# Mutating a minibinder against a Mesoplasma lactucae PTS EIIA protein

Target, a PTS EIIA type-4 domain-containing protein from Mesoplasma lactucae (possibly one domain of it): MSLKTMVSILVVSHSHDLAKSTVDLIKEMKNSDFILDYIGGDHDRRLGTNAIEIKNKIKEIDQGDGVIIVPDIGSSILNARAAINLLSAENGNDASEYIKVFNGPFLEGLLAMVVVNDENETVNSLMDVGLETVINWKK

Starting binder, 77 residues: MSDEPSREDREKMEAIAILLEQLIHLARLPDGPHAGKRRRKIAHYVRDVKDTIASYPVDPALHARVQRLADEVLAEL

This is the structural model for those sequences.
């Protein structure tokens, strides 16, 4: 019986300890055997160096179903987008089709996606799951 | 089964308590296209936690607190 693959989830933070602690906390909620990993640390690195590390982590953890990057703040978003651009150039494709950056509530979005993720989800369906945690403030 | 709680066991229970508090928040989210699966998965996790922690060797107050949080999540679903 072939092994089923799933969307991988990558927490990206400006702080190693924050990224690690977040993943350590959230991994208890995994209902499926997907990759939940992290990268963090920016004590004196330039944007390009951080983007290369994120790109390499994406390549390490992508099982063929893509990756959702969950960044904590704006600089992490920029690094994640730069990593996707580097990967696109390296592969000669549009990596944004299978690598998504979730720009919503950090912990709430991550938790919702981790809870739902299984072999039946895609990067697009999980992005929608995360978007549901953007509280409808009009209510 | 009634061993003295290890630091690691107590820390894991405290982490579970934190997660359950966050799950109360998720349980209160409005309905959406994915809410059914989200609620079903949360309910499954919480029921598994209740079964798993029943035998966890931690102090009774922590055990009771985690069980109470789990019940609150289920009530909000």

The target site is mostly helical, with a hydrophobic surface (Leu25, Met29, Leu107, Leu111, Ala112, Val115, Val116) and several acidic residues (Glu28, Asp118, Glu121, Glu132). The binder's first helix supplies mainly nonpolar contacts, and its second supplies basic side chains. All structures and binding effects described here are computed, not measured.

Each design is made from, and compared with, the parent sequence, meaning the best so far. Mutated positions always belong to the binder.

## Proline 33 to asparagine, histidine 34 to tyrosine, lysine 41 to valine

Pro33 grazes target Glu132. His34 rests on Asp128, Val129 and Glu132, with a backbone hydrogen bond to the last, while Lys41 touches Val115 and pairs with Asp118. This design is a far poorer predicted binder, with no reliable placement. Lost charge, added bulk or a looser loop could each contribute.

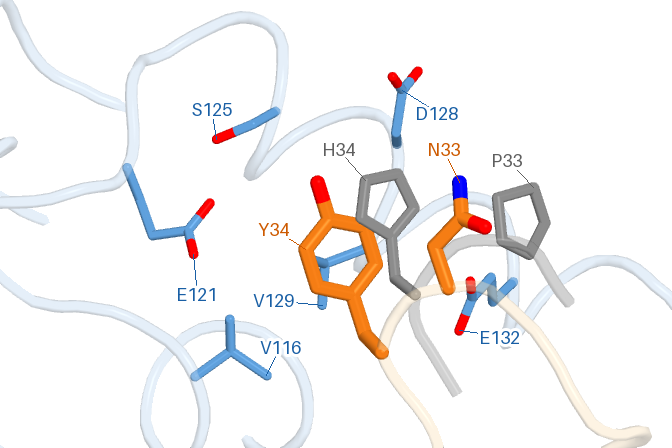
Histidine 34 to tyrosine and proline 33 to asparagine near Asp128, Val129 and Glu132, with old side chains gray, new ones orange and target residues blue. The close-ups each come from a single predicted structure, whose polar contacts are dashed; the text goes by what most predictions agree on, which may be fewer bonds.

## Histidine 25 to glutamate, lysine 37 to leucine

His25 has no steady target contact, whereas Lys37 lies against target Val116 and forms salt bridges with Asp118 and Glu121. Computed binding goes down sharply, and the pose is uncertain. Leucine cannot form those bridges, and the added glutamate may suit an acidic site poorly.

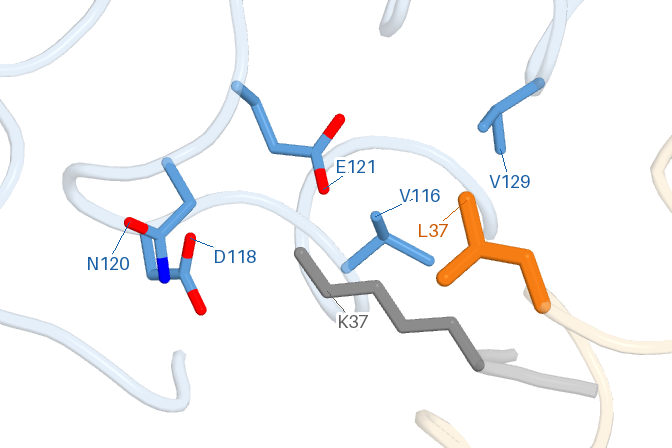
Lysine 37 to leucine, beside target Val116, Asp118 and Glu121.

## Isoleucine 18 to alanine, leucine 26 to alanine

Ile18 meets target Leu25, and Leu26 covers Leu111 and Ala112. The pair is predicted to weaken binding greatly, leaving no dependable complex. Two alanines probably bury too little hydrophobic surface.

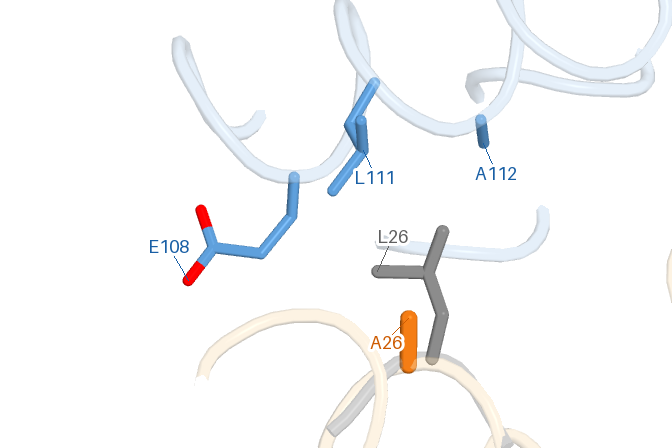
Leucine 26 to alanine, overlaid on the parent pose near target Leu111 and Ala112.

## Glutamine 22 to isoleucine, lysine 37 to tyrosine

Gln22 touches target Leu107, and Lys37 bridges Asp118 and Glu121. The modelled interaction gets much weaker, and the binder cannot be placed with confidence. Losing the charge at 37 is again a plausible cause, although the mutations are not separated.

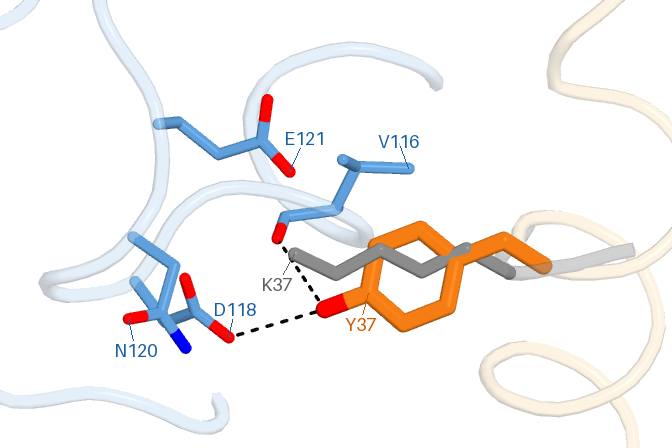
Lysine 37 to tyrosine, beside target Asp118 and Glu121.

## Lysine 37 to arginine, lysine 41 to arginine

Both lysines pair with target Asp118, and Lys37 also reaches Glu121. Computed binding falls steeply, with no trustworthy pose. Charge alone is therefore insufficient, and arginine's broader tip may fit badly at one or both positions.

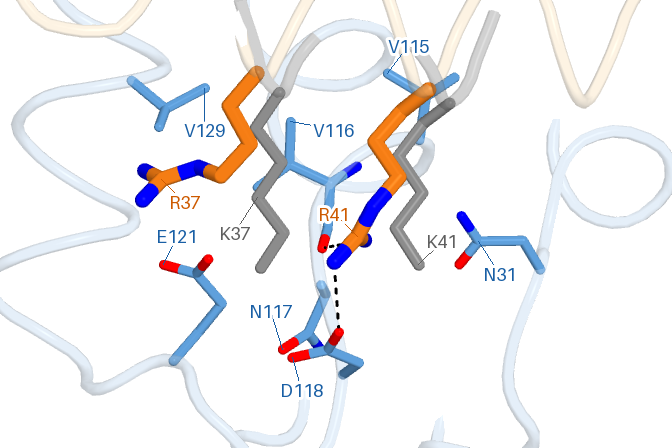
Lysines 37 and 41 to arginine, around target Val116, Asp118 and Glu121.

## Alanine 35 to phenylalanine, tyrosine 45 to phenylalanine

Ala35 only brushes target Glu132, and Tyr45 leans on Met29. The result is a poorer predicted binder. Phe35 finds no steady partner, and Phe45 moves to target Lys30 and Val115. Met29 loses binder Leu23 but gains Ile16 and Val49, suggesting a less favorable rearrangement of the packing.

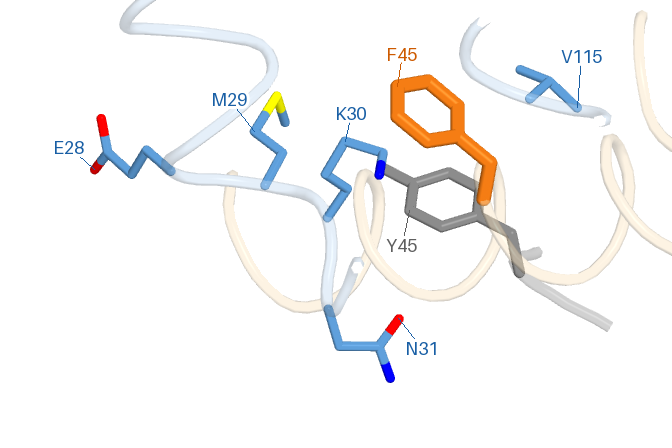
Tyrosine 45 to phenylalanine, near target Met29, Lys30 and Val115.

## Alanine 15 to methionine, leucine 19 to methionine, leucine 29 to methionine

Ala15 skims target Leu25. Leu19 contacts Leu25, Ile26, Glu28 and Met29, while Leu29 touches Thr133. The modelled interaction gets weaker. Yet binder Met15 packs against Leu25, Met19 trades Glu28 for Leu111, and position 29 adds Glu132 and Asn136. Binder Arg38 leaves Val116. Ordering three flexible side chains may cost more than the new contacts return.

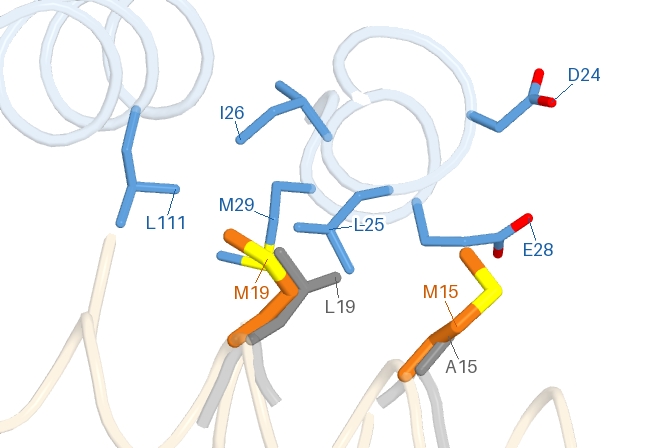
Leucine 19 and alanine 15 to methionine, near target Leu25, Met29 and Leu111.

## Alanine 35 to glutamate, lysine 41 to alanine

Ala35 sits at the edge of target Glu132, and Lys41 contacts Val115 and Asp118. Computed binding is essentially unchanged, so the parent sequence stays. Glu35 makes no steady contact, Ala41 gives up the salt bridge, and His34 loses its hydrogen bond. New packing, including binder Leu26 on Val115 and His34 on Val116, may compensate. Lys41 appears dispensable in this context.

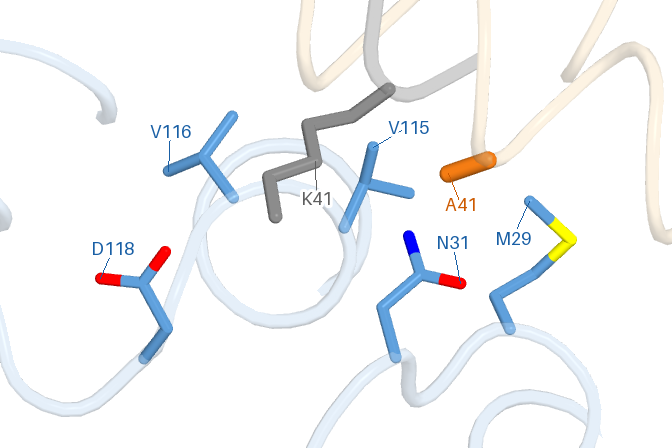
Lysine 41 to alanine, near target Val115 and Asp118.

## Lysine 12 to arginine, alanine 35 to lysine

Lys12 has no lasting partner, and Ala35 scarcely reaches target Glu132. These mutations are predicted to weaken binding. Arg12 gains a salt bridge with Glu28, Lys35 engages nothing steadily, and binder Arg38 slips off Val116. The contacts offer no clear explanation.

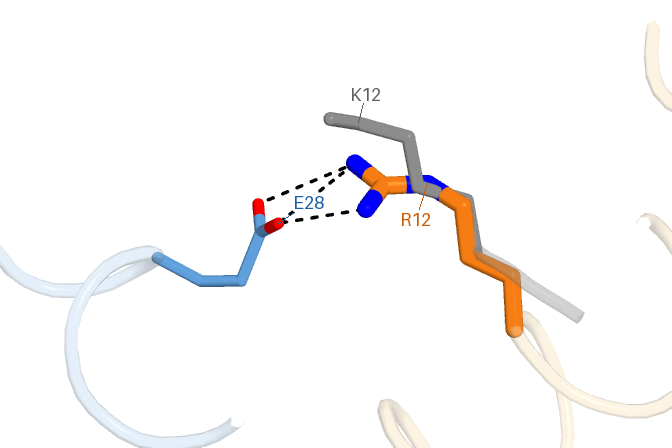
Lysine 12 to arginine, with target Glu28.

## Isoleucine 18 to threonine, leucine 19 to phenylalanine, leucine 29 to tryptophan

Ile18 and Leu19 share target Leu25, and Leu29 rests on Thr133. The design is a much poorer predicted binder, with its position unresolved. Threonine brings polarity to a nonpolar contact, and the two aromatic side chains may crowd the interface.

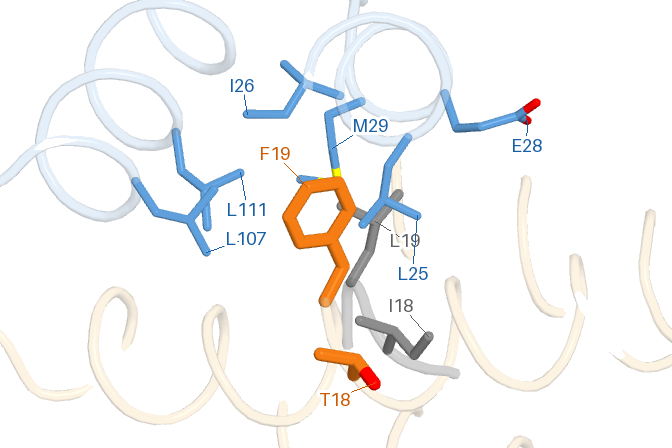
Leucine 19 to phenylalanine and isoleucine 18 to threonine, near target Leu25, Ile26 and Met29.

## Leucine 19 to tryptophan, leucine 26 to methionine, lysine 37 to threonine

The leucines cover the target's hydrophobic surface, including Leu25 and Leu111, while Lys37 pairs with Asp118 and Glu121. Computed binding drops a long way, and no convincing pose emerges. Tryptophan may be too large, and threonine cannot make salt bridges.

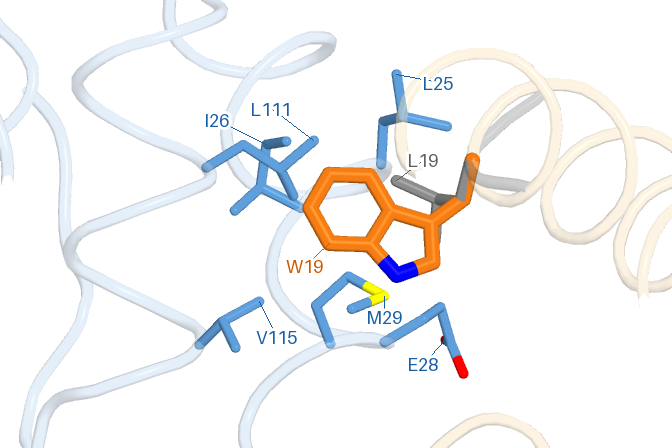
Leucine 19 to tryptophan, overlaid on the parent pose near target Leu25, Met29 and Leu111.

## Proline 5 to arginine, aspartate 59 to serine

Neither loop residue contacts the target steadily. The modelled interaction stays about the same, and the parent sequence is retained. The replacements also make no steady contact, which probably explains their neutrality.

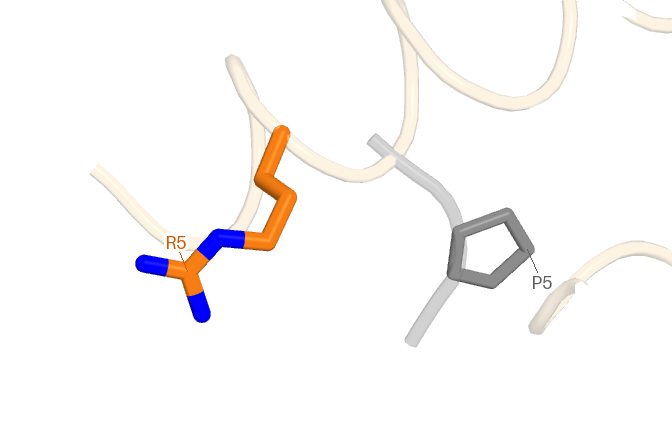
Proline 5 to arginine, with the parent overlaid on the new pose and no target residue close enough to draw.

## Leucine 23 to glutamate, leucine 26 to glutamate, arginine 38 to phenylalanine

Leu23 contacts target Met29 and Leu111, and Leu26 contacts Leu111 and Ala112. Arg38 touches Val116 and pairs with Glu132. Together the mutations are predicted to weaken binding severely, and the model finds no secure placement. Burying carboxylates against nonpolar residues is probably costly, and phenylalanine cannot keep the salt bridge.

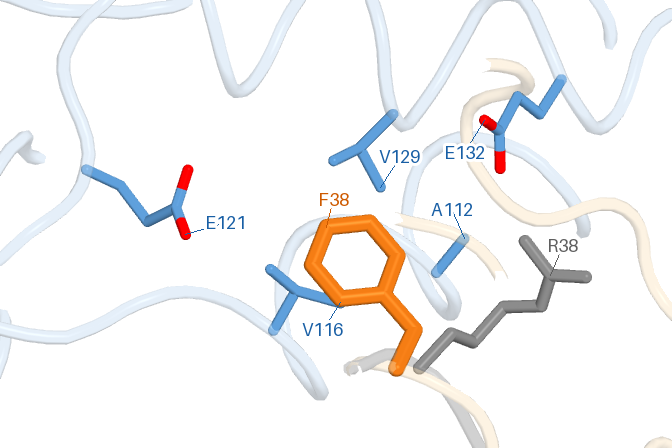
Arginine 38 to phenylalanine, overlaid on the parent pose near target Val116 and Glu132.

## Glutamine 22 to isoleucine, lysine 41 to arginine

Gln22 lies on target Leu107, while Lys41 touches Val115 and pairs with Asp118. This design is a better predicted binder and becomes the parent sequence. Ile22 packs against Leu111, matching its nonpolar character. Arg41 keeps the lysine's contacts, adds Asn31 and hydrogen-bonds to the backbone of Val115 and Val116. Each mutation previously fared badly alongside a replacement of Lys37, which points to that lysine as the sensitive position.

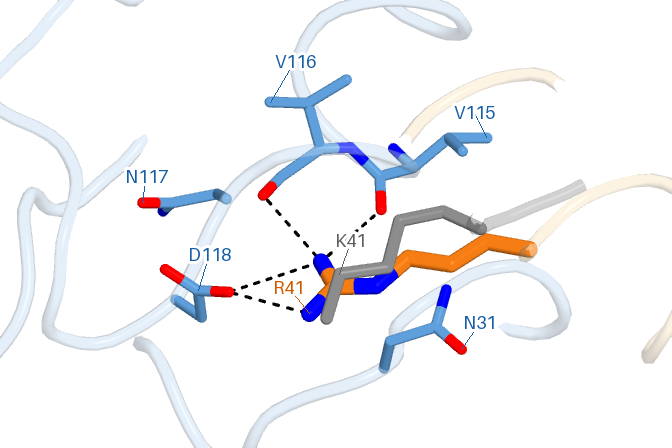
Lysine 41 to arginine, among target Asn31, Val115, Val116 and Asp118.

## Leucine 19 to phenylalanine, arginine 41 to lysine

Leu19 now contacts target Leu25, Met29 and Leu111, and Arg41 holds Asp118 and the nearby backbone. Computed binding goes down. Lys41 keeps the salt bridge but loses the backbone hydrogen bonds, and binder Lys37 loses its own to Val116. Phe19 exchanges Met29 for Ile26, while binder Leu23 also leaves Met29. Either the thinner polar network or the altered packing could be responsible.

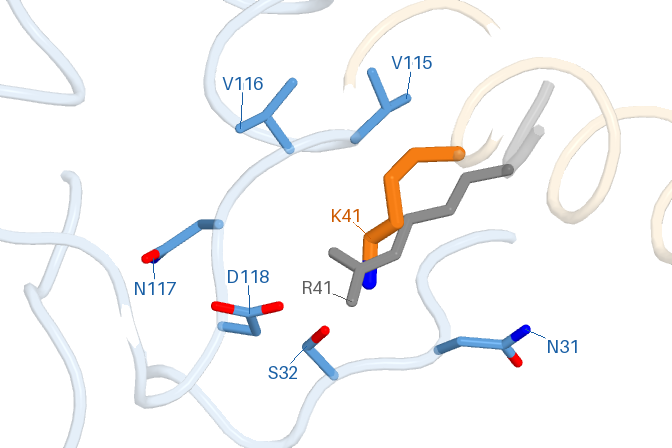
Arginine 41 to lysine, beside target Val115, Val116 and Asp118.

## Isoleucine 18 to leucine, leucine 19 to isoleucine, leucine 26 to tyrosine

Ile18 grazes target Leu25, Leu19 spans Leu25, Met29 and Leu111, and Leu26 meets Glu108, Leu111 and Ala112. The modelled interaction weakens. Leu18 packs on Leu25, and Tyr26 reaches Val115 and hydrogen-bonds to the Ala112 backbone. However, Ile19 and Tyr26 both leave Leu111, which may outweigh those gains.

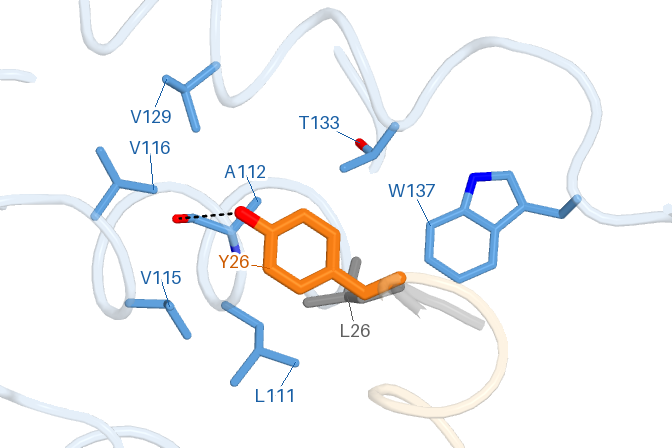
Leucine 26 to tyrosine, near target Leu111, Ala112 and Val115.

## Alanine 15 to lysine, glycine 32 to serine, histidine 63 to lysine

Ala15 and Gly32 make only glancing contact with target Leu25 and Glu132, respectively, and His63 has no steady partner. The combination is predicted to strengthen binding and is kept. Lys15 packs on Leu25, and Ser32 hydrogen-bonds to Glu132. Lys63 stays out of contact, and binder Leu19 releases Met29. The new edge contacts may help, as may added positive charge, but no mutation is tested alone.

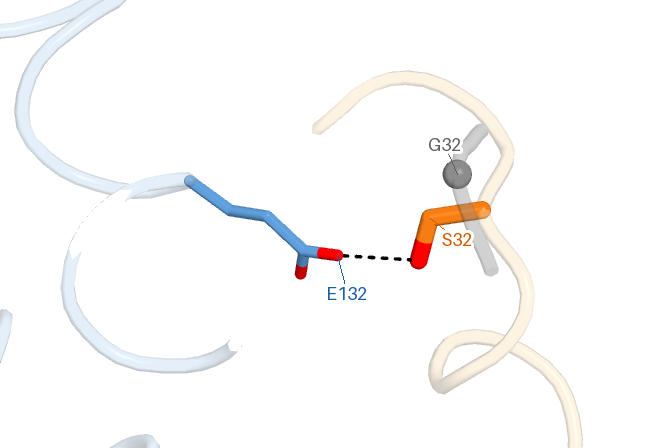
Glycine 32 to serine, with target Glu132.

## The resulting binder and what the target favors

This last design is the best overall, a far better predicted binder than the start, with a confidently modelled interface. It carries Lys15, Ile22, Ser32, Arg41 and Lys63.

Final sequence: MSDEPSREDREKMEKIAILLEILIHLARLPDSPHAGKRRRRIAHYVRDVKDTIASYPVDPALKARVQRLADEVLAEL

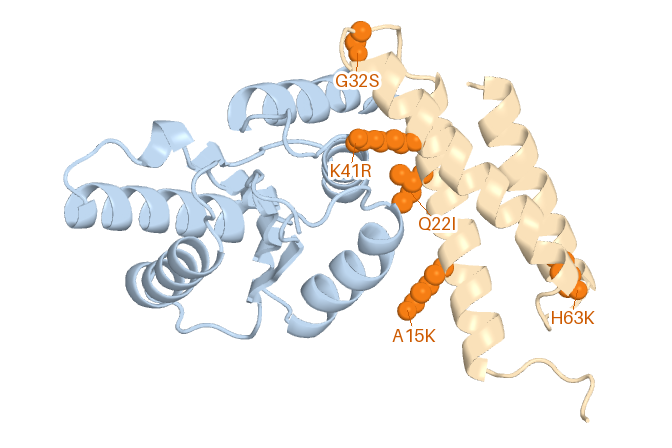
The final complex, with the target pale blue, the binder pale orange and mutated side chains as orange spheres.

The predictions favor medium-sized aliphatic side chains at binder positions 18, 19, 22, 23 and 26, covering target Leu25, Met29, Leu107, Leu111 and Ala112. Leucines 19, 23 and 26 converge with Ile22 on Leu111. Designs that put alanine, glutamate or aromatic rings in this group all fare worse, though always with several mutations at once.

Beside that patch, the predictions favor precisely placed polar groups: Lys37 for target Asp118 and Glu121, Arg41 for Asp118 and the Val115 and Val116 backbone, and Arg38 and Ser32 for Glu132. Every design replacing Lys37 is a far poorer predicted binder, even with arginine. At the rim, binder Lys15, Leu29, His34 and Tyr45 add packing, while position 35 gains no steady contact from any larger side chain tried. Extra contacts alone do not ensure stronger computed binding, so the predictions favor additions that leave both the aliphatic patch and Lys37 in place.